The target is a HutD family protein from the bacterium Rhodococcus opacus, possibly a single domain of it. The site consists mostly of β-strands, with exposed aromatic and aliphatic side chains beside them.

Target sequence: MTTVREARIVRHADRRITPWANGAGTTAEIAAGVASRWRFSVATLEAGSTFFSPFPGVDRILTVIGDHPVSLDFGGGPTLIPRLSPTAFAGERGPDCVAEGPTEAFNVMVHRTTTAASVIMWTTSRSQDTATGC

The starting design is a 66-residue minibinder: MSRLARAIAALSDEALDRADDGRYVFFPYIIRYPDGIVDLVLVALRTDDPDEPPEIIILRRRIRER

Here is the predicted structure of the unmutated complex.
Amino acid sequence: MTTVREARIVRHADRRITPWANGAGTTAEIAAGVASRWRFSVATLEAGSTFFSPFPGVDRILTVIGDHPVSLDFGGGPTLIPRLSPTAFAGERGPDCVAEGPTEAFNVMVHRTTTAASVIMWTTSRSQDTATGC
Amino acid sequence: MSRLARAIAALSDEALDRADDGRYVFFPYIIRYPDGIVDLVLVALRTDDPDEPPEIIILRRRIRER
Repeated sequence: MTTVREARIVRHADRRITPWANGAGTTAEIAAGVASRWRFSVATLEAGSTFFSPFPGVDRILTVIGDHPVSLDFGGGPTLIPRLSPTAFAGERGPDCVAEGPTEAFNVMVHRTTTAASVIMWTTSRSQDTATGC
Repeated sequence: MSRLARAIAALSDEALDRADDGRYVFFPYIIRYPDGIVDLVLVALRTDDPDEPPEIIILRRRIRER
């Protein structure tokens, strides 16, 4: 029996914006689970270079949802992250990030000791396998 | 069809029923807890206006996975 059912629309104008300490972007929280075991957020990025702060004990899934892709460098050189391609990584990683233009990234963060996340992306025009490691 | 697959299909149908006549990209997230409880969180991005940022719709359902 389904015990929880909820629907919510988060319009762009209704987001509460928190600037990053490094000044390179902003974050808006979209949703969170009980005891904040998981959080969904949207980061708004300016064009250019920045970095992601490490979050020990957290697993992340990042998906670029804005108009421009980003490149992430985990120490082995930049890797292009295409739009709408979920990318999982451990929160202890703090990659450098280059945005090719102003963009947005959807973030899922879960506390790995109590919670695991995975994602399946489907559109009317294609199907996509979920990345492993979440 | 498993409980999880049926629940994802039901959430996708619910998102389409709530949507206006627009285009959506769907991201069904599966959040697993150690006790066999799963939160399904469907994120739907409405992308039919190239001059505005995508609108985000969140639908959540909790199930026991089998």

Binder strand 1 pairs with target A116–W122, and binder strand 3 with target R8–V10. Between them, binder side chains cover target W38, F40 and F106. All structures and binding effects here are computed, not measured. Each variant is made from, and compared with, the best design so far, called the template. Substitutions always refer to the binder.

## Variant 1: I8V and D39N

Predicted binding is reduced. In the template, helix residue I8 only grazes target I120, and D39 in strand 2 grazes target W38. The variant has no reliable pose, which such marginal contacts do not explain. The starting design remains the template.

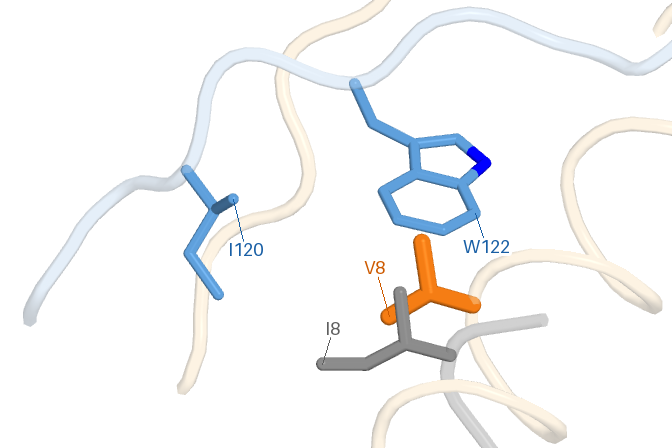
I8V near target I120 and W122, with the old side chain in gray, the new one in orange and target residues in blue. Dashes in these pictures mark polar contacts in a single prediction; the discussion ignores those that don't recur across predictions.

## Variant 2: F26V and I56Y

This pair leaves predicted binding unchanged. In strand 1, F26 packs against target W122 and hydrogen-bonds to its backbone, whereas valine hardly reaches it. In strand 3, Y56 keeps the backbone bond to target V10, adds a hydrogen bond to target R15, and contacts target I30, V42 and I65. Loss and gain may cancel, and neither substitution is kept.

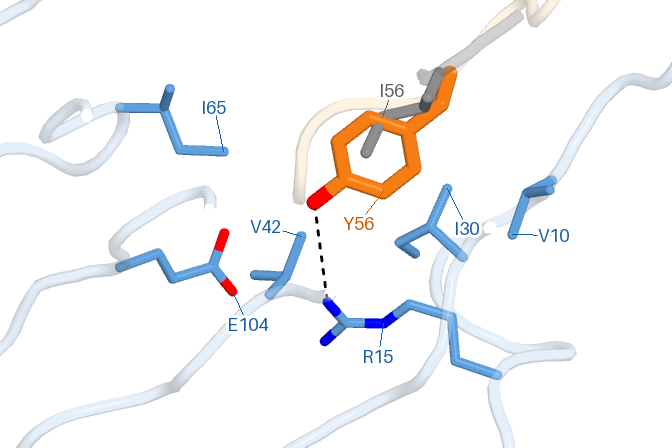
I56Y with target V10, R15, I30, V42, I65 and E104.

## Variant 3: R23E and Y33H

The computed score ranks this variant about level with the template, which stays. Position 23 has no stable target contact with either charge. Y33, in strand 1, hydrogen-bonds to target W38 and rests on target R37 and T115. The shorter histidine only skims this area, so those contacts appear dispensable here.

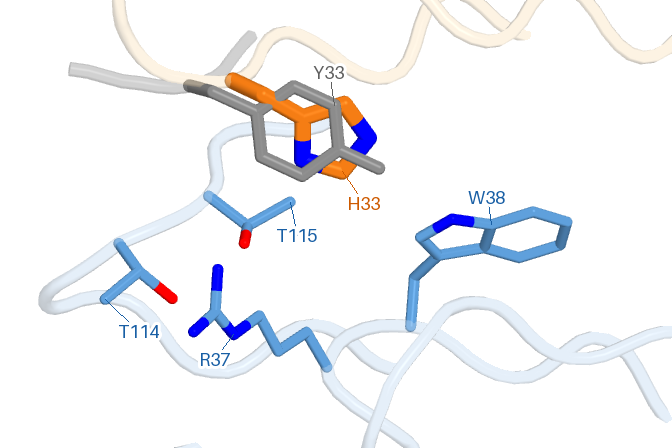
Y33H with target R37, W38, T114 and T115.

## Variant 4: R18Q and V25I

Predicted binding is essentially the same, and the template stands. Helix residue R18 lies against target A7, while glutamine just brushes target I9. In strand 1, the larger I25 meets target L84 and M121 more loosely than valine does, so extra bulk brings no evident benefit.

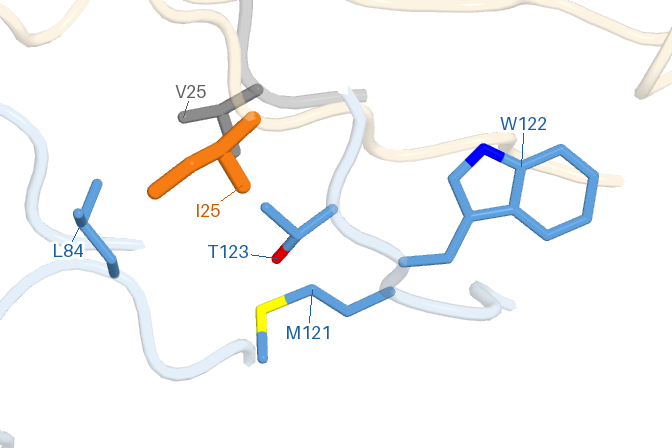
V25I with target L84, M121, W122 and T123.

## Variant 5: P28A and L59H

The variant is a better predicted binder and becomes the template. A28 retains proline's backbone bond to target I120 and its packing on target W122. H59, in strand 3, contacts target A7 as leucine does. Elsewhere, binder Y24 gains a backbone bond to target T124, extending the strand pairing. Alanine may fit this part of the strand more easily than proline's ring, but the two substitutions are not tested separately.

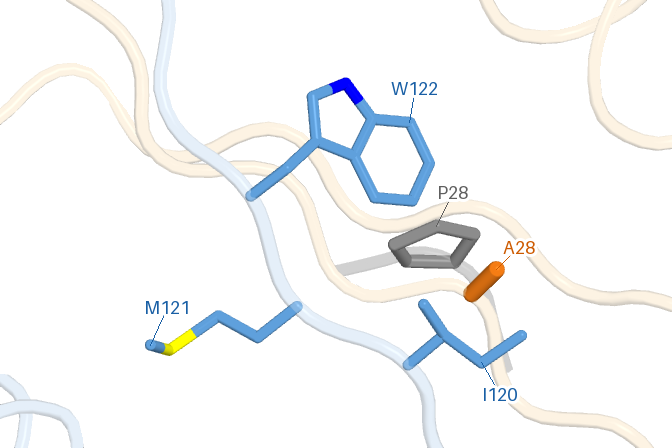
P28A with target I120, M121 and W122.

## Variant 6: V25Q and Y29I

Predicted binding holds steady, so neither is adopted. Q25 trades target M121 for L84. Y29 reaches from strand 1 into a hydrophobic cluster of target F40, I61, F106, V108 and V119, and isoleucine keeps all but I61. A large aliphatic group seems able to replace the ring.

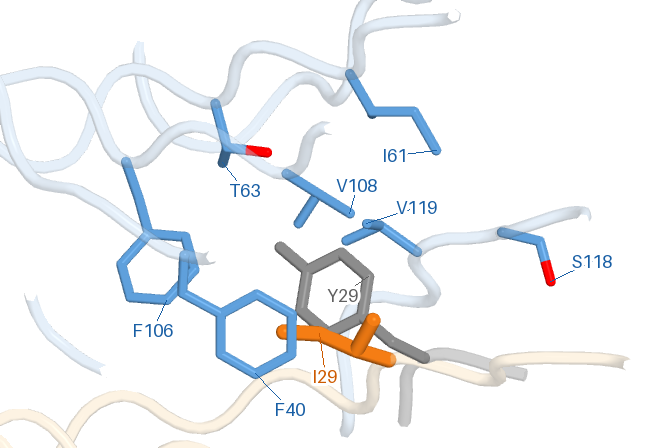
Y29I with target F40, I61, T63, F106, V108, S118 and V119.

## Variant 7: E14W and V43M

There is no appreciable change in predicted binding. On the helix, W14 exchanges a salt bridge with target R5 for packing on target A7. In strand 2, M43 keeps valine's contact with target F106 but not with F40. These exchanges may balance, and the template is retained.

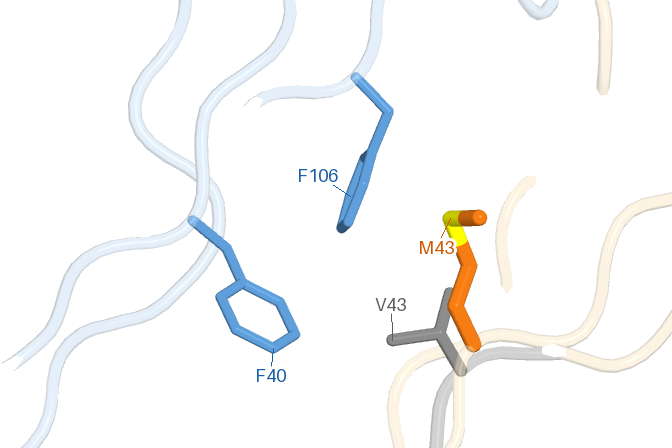
V43M with target F40 and F106.

## Variant 8: R18N and I37E

Predicted binding is improved, and both substitutions are carried forward. R18 scarcely touches target A7, and N18, I37 and E37 (strand 2) have no lasting target contacts, so the substituted sites do not explain the gain. The effect may be indirect: binder Y29 now hydrogen-bonds to target T63, and binder F27 reaches target F106.

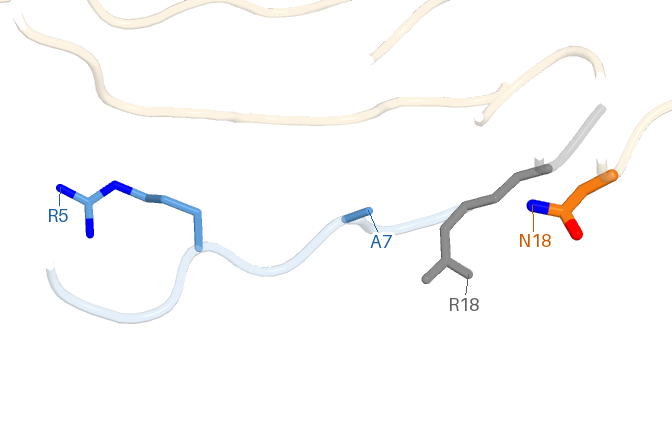
R18N with target R5 and A7.

## Variant 9: I31S and D39Y

This is a much poorer predicted binder, and it is discarded. In the template, I31 of strand 1 packs against target W38, V110 and T115, while D39 hydrogen-bonds to that same tryptophan. The variant has no dependable pose. Serine probably removes hydrophobic cover, and tyrosine may disrupt the polar contact. Both variants that replace D39 lose the pose, though each carries a second change.

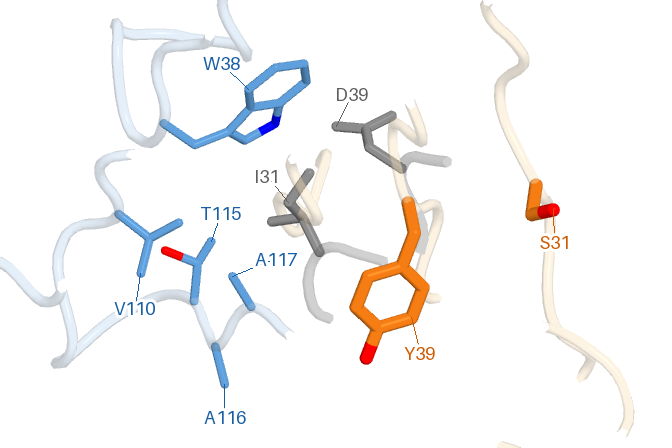
I31S and D39Y laid onto the earlier design's pose, with target W38, V110, T115, A116 and A117.

## Variant 10: I30P and R61G

The variant is superior by the computed score and becomes the template. P30 preserves isoleucine's backbone bond to target S118, which proline can do through its carbonyl. In the terminal loop, R61 has no persistent contact, and glycine grazes target R5. Proline may stiffen strand 1, or losing a positive charge near target R5 may help. The contacts do not settle which.

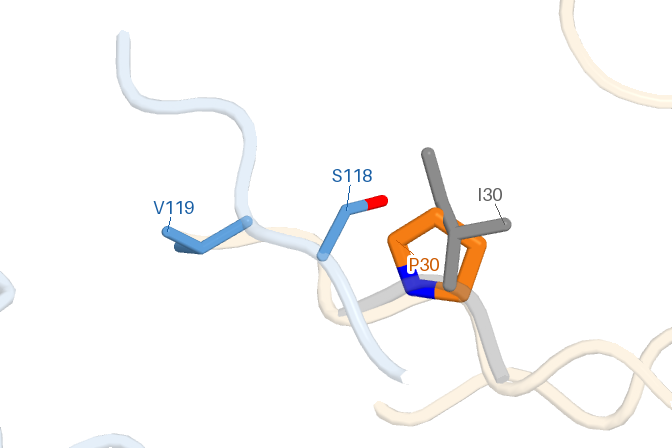
I30P with target S118 and V119.

## Variant 11: D21W and V25N

Predicted binding is greatly reduced, so the template stays. D21, in the loop before strand 1, forms a salt bridge with target R126, packs on target S127 and hydrogen-bonds to the backbone of target Q128. Tryptophan loses all of this and only brushes target T124. N25 gives up most of valine's packing on target L84, M121 and T123. Since earlier templates tolerate isoleucine and glutamine at 25, D21W is the likelier cause.

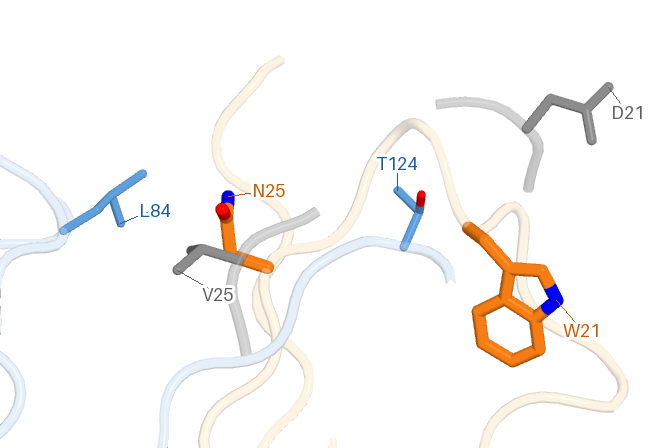
D21W and V25N with target L84 and T124, the old binder laid onto the new pose.

## Variant 12: L16E and Y24H

The computed score places this variant far below the template, which is kept. Helix residue L16 and strand residue Y24 both pack against target R126, and Y24 pairs with the backbone of target T124. E16 instead hydrogen-bonds to target W122, and H24 makes only glancing contacts. Binder D17 and D21 also lose contacts with target R126, suggesting that the residues around this arginine work together.

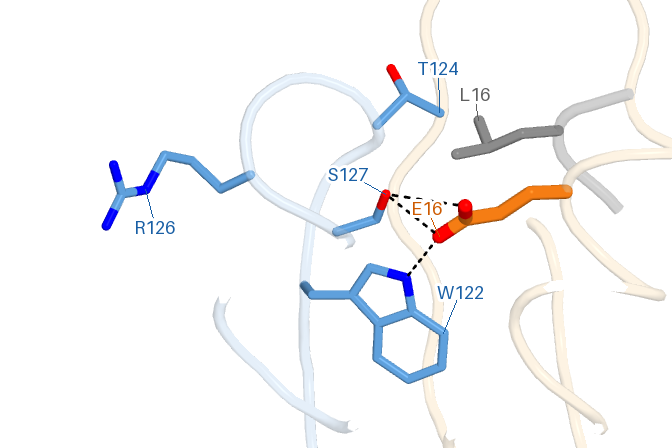
L16E with target W122, T124, R126 and S127.

## Variant 13: L11P and A28G

Predicted binding falls sharply, and the pair is rejected. L11 has only a faint contact with target A7, but proline within a helix tends to distort it. G28 keeps the backbone bond to target I120 yet has no side chain to pack on target W122. Binder L16 and D21 lose contacts with target R126, which would fit a disturbed helix, although glycine may also loosen the strand.

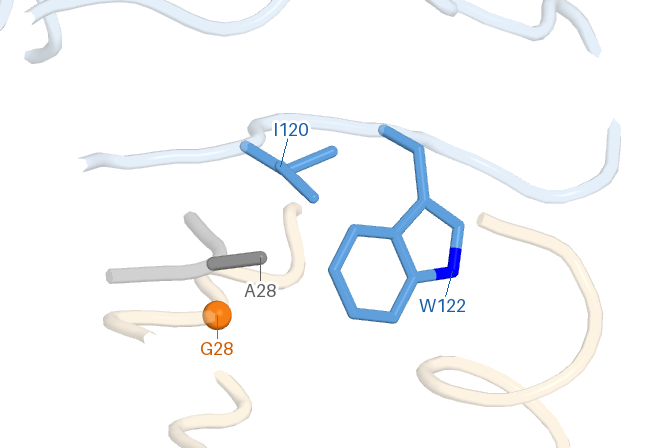
A28G with target I120 and W122.

## Variant 14: Y24L and P34S

The result is a far poorer predicted binder, leaving the template in place. L24 keeps the backbone bond to target T124 but loses tyrosine's packing on target R126. After strand 1, S34 replaces proline's packing on target T114 with a backbone bond. Binder D17 and D21 again lose contacts with target R126. Both replacements of Y24 accompany large losses, so its broad ring probably supports the arginine, though neither is tested alone.

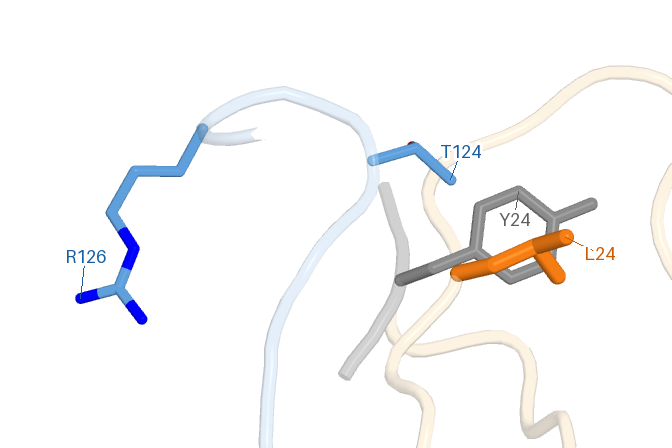
Y24L with target T124 and R126.

## Variant 15: I56R and I58V

Predicted binding is strongly reduced, and neither is kept. I56 and I58 pair strand 3 with target V10 and R8 while packing on target I30, F40 and A31. Both replacements lose these bonds and contacts, and the pose shifts. As tyrosine is tolerated at 56 in variant 2, the trouble there is probably less size than positive charge near target R11. The shorter V58 may contribute too.

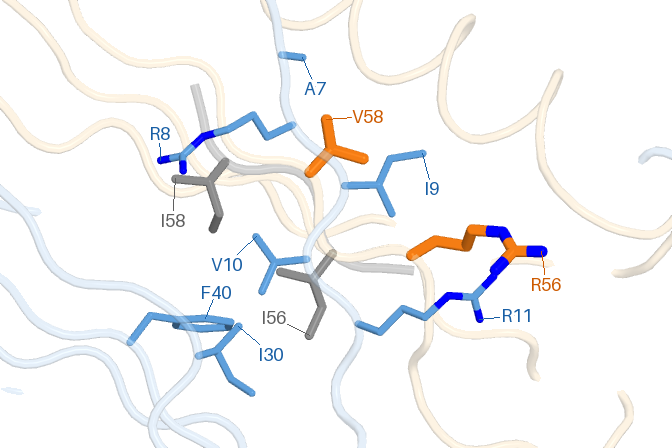
I56R and I58V with target A7, R8, I9, V10, R11, I30 and F40.

## Variant 16: D21N and R23I

This variant is inferior by the computed score, and the template stands. N21 keeps aspartate's packing and its bond to target Q128, but the salt bridge with target R126 becomes a neutral hydrogen bond. Position 23 touches the target only lightly with either side chain. The missing charge plausibly explains the loss, which is milder than with D21W and V25N.

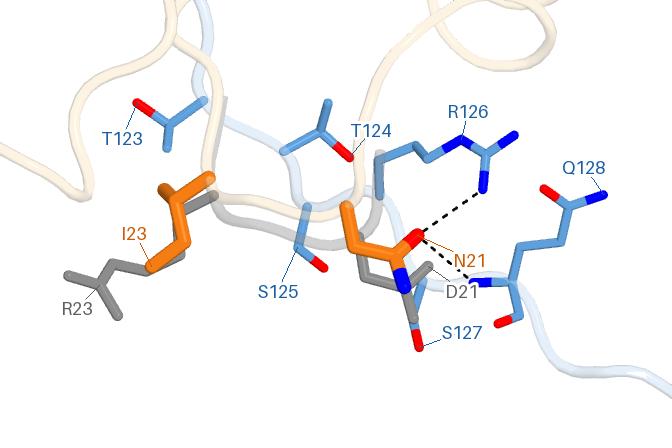
D21N and R23I with target T123 through Q128, including R126.

## Variant 17: R32E and P54F

Predicted binding is much reduced, and both are dropped. E32 keeps the backbone bond from strand 1 to target A116 but loses arginine's hydrogen bond to target S118. In the loop before strand 3, P54 packs on target F106, whereas phenylalanine contacts target H12 and V42. The pose shifts, and binder V25 loses packing, so the bulky ring may displace the binder despite its new contacts.

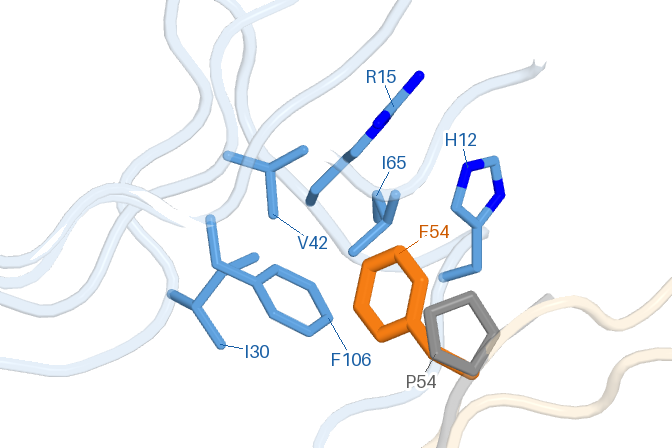
P54F with target H12, R15, I30, V42, I65 and F106.

## The resulting design

The best design is variant 10, carrying R18N, P28A, I30P, I37E, L59H and R61G. It is a far better predicted binder than the start, and its interface is modelled with confidence.

Final sequence: MSRLARAIAALSDEALDNADDGRYVFFAYPIRYPDGEVDLVLVALRTDDPDEPPEIIIHRGRIRER

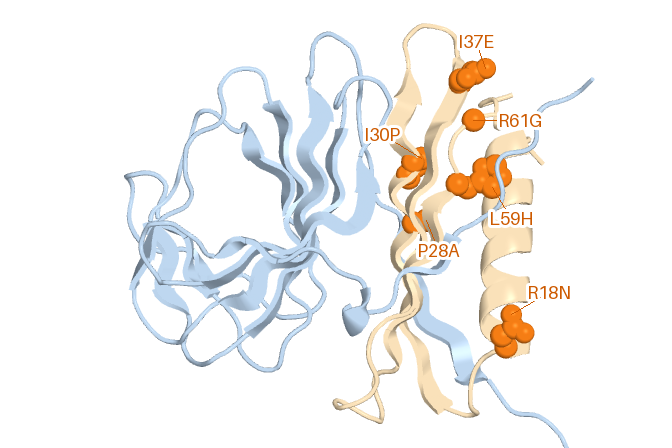
The whole final complex, with the target in pale blue, the binder in pale orange and the side chains that differ from the start as orange spheres.

The predictions favor a binder that pairs with two target strands. Binder positions 24, 26, 28, 30 and 32 bond to the backbone from target T124 to A116, with alanine favored at 28 and proline accommodated at 30. Binder positions 56 and 58 pair with target V10 and R8, and suit large, uncharged side chains. Between the strands, the models favor hydrophobic bulk at binder 27, 29 and 31 over the target's W38, F40, F106 and V119, with aspartate at binder 39 beside the tryptophan. Around target R126, they favor leucine at binder 16, a negative charge at 21 and tyrosine at 24.

Since every variant pairs two substitutions, individual roles remain inferences. With that caution, the predictions argue against disturbing the residues around target R126, and against proline within the binder's helix, glycine at 28, a small polar residue at 31, a bulky ring at 54 and positive charge at 56.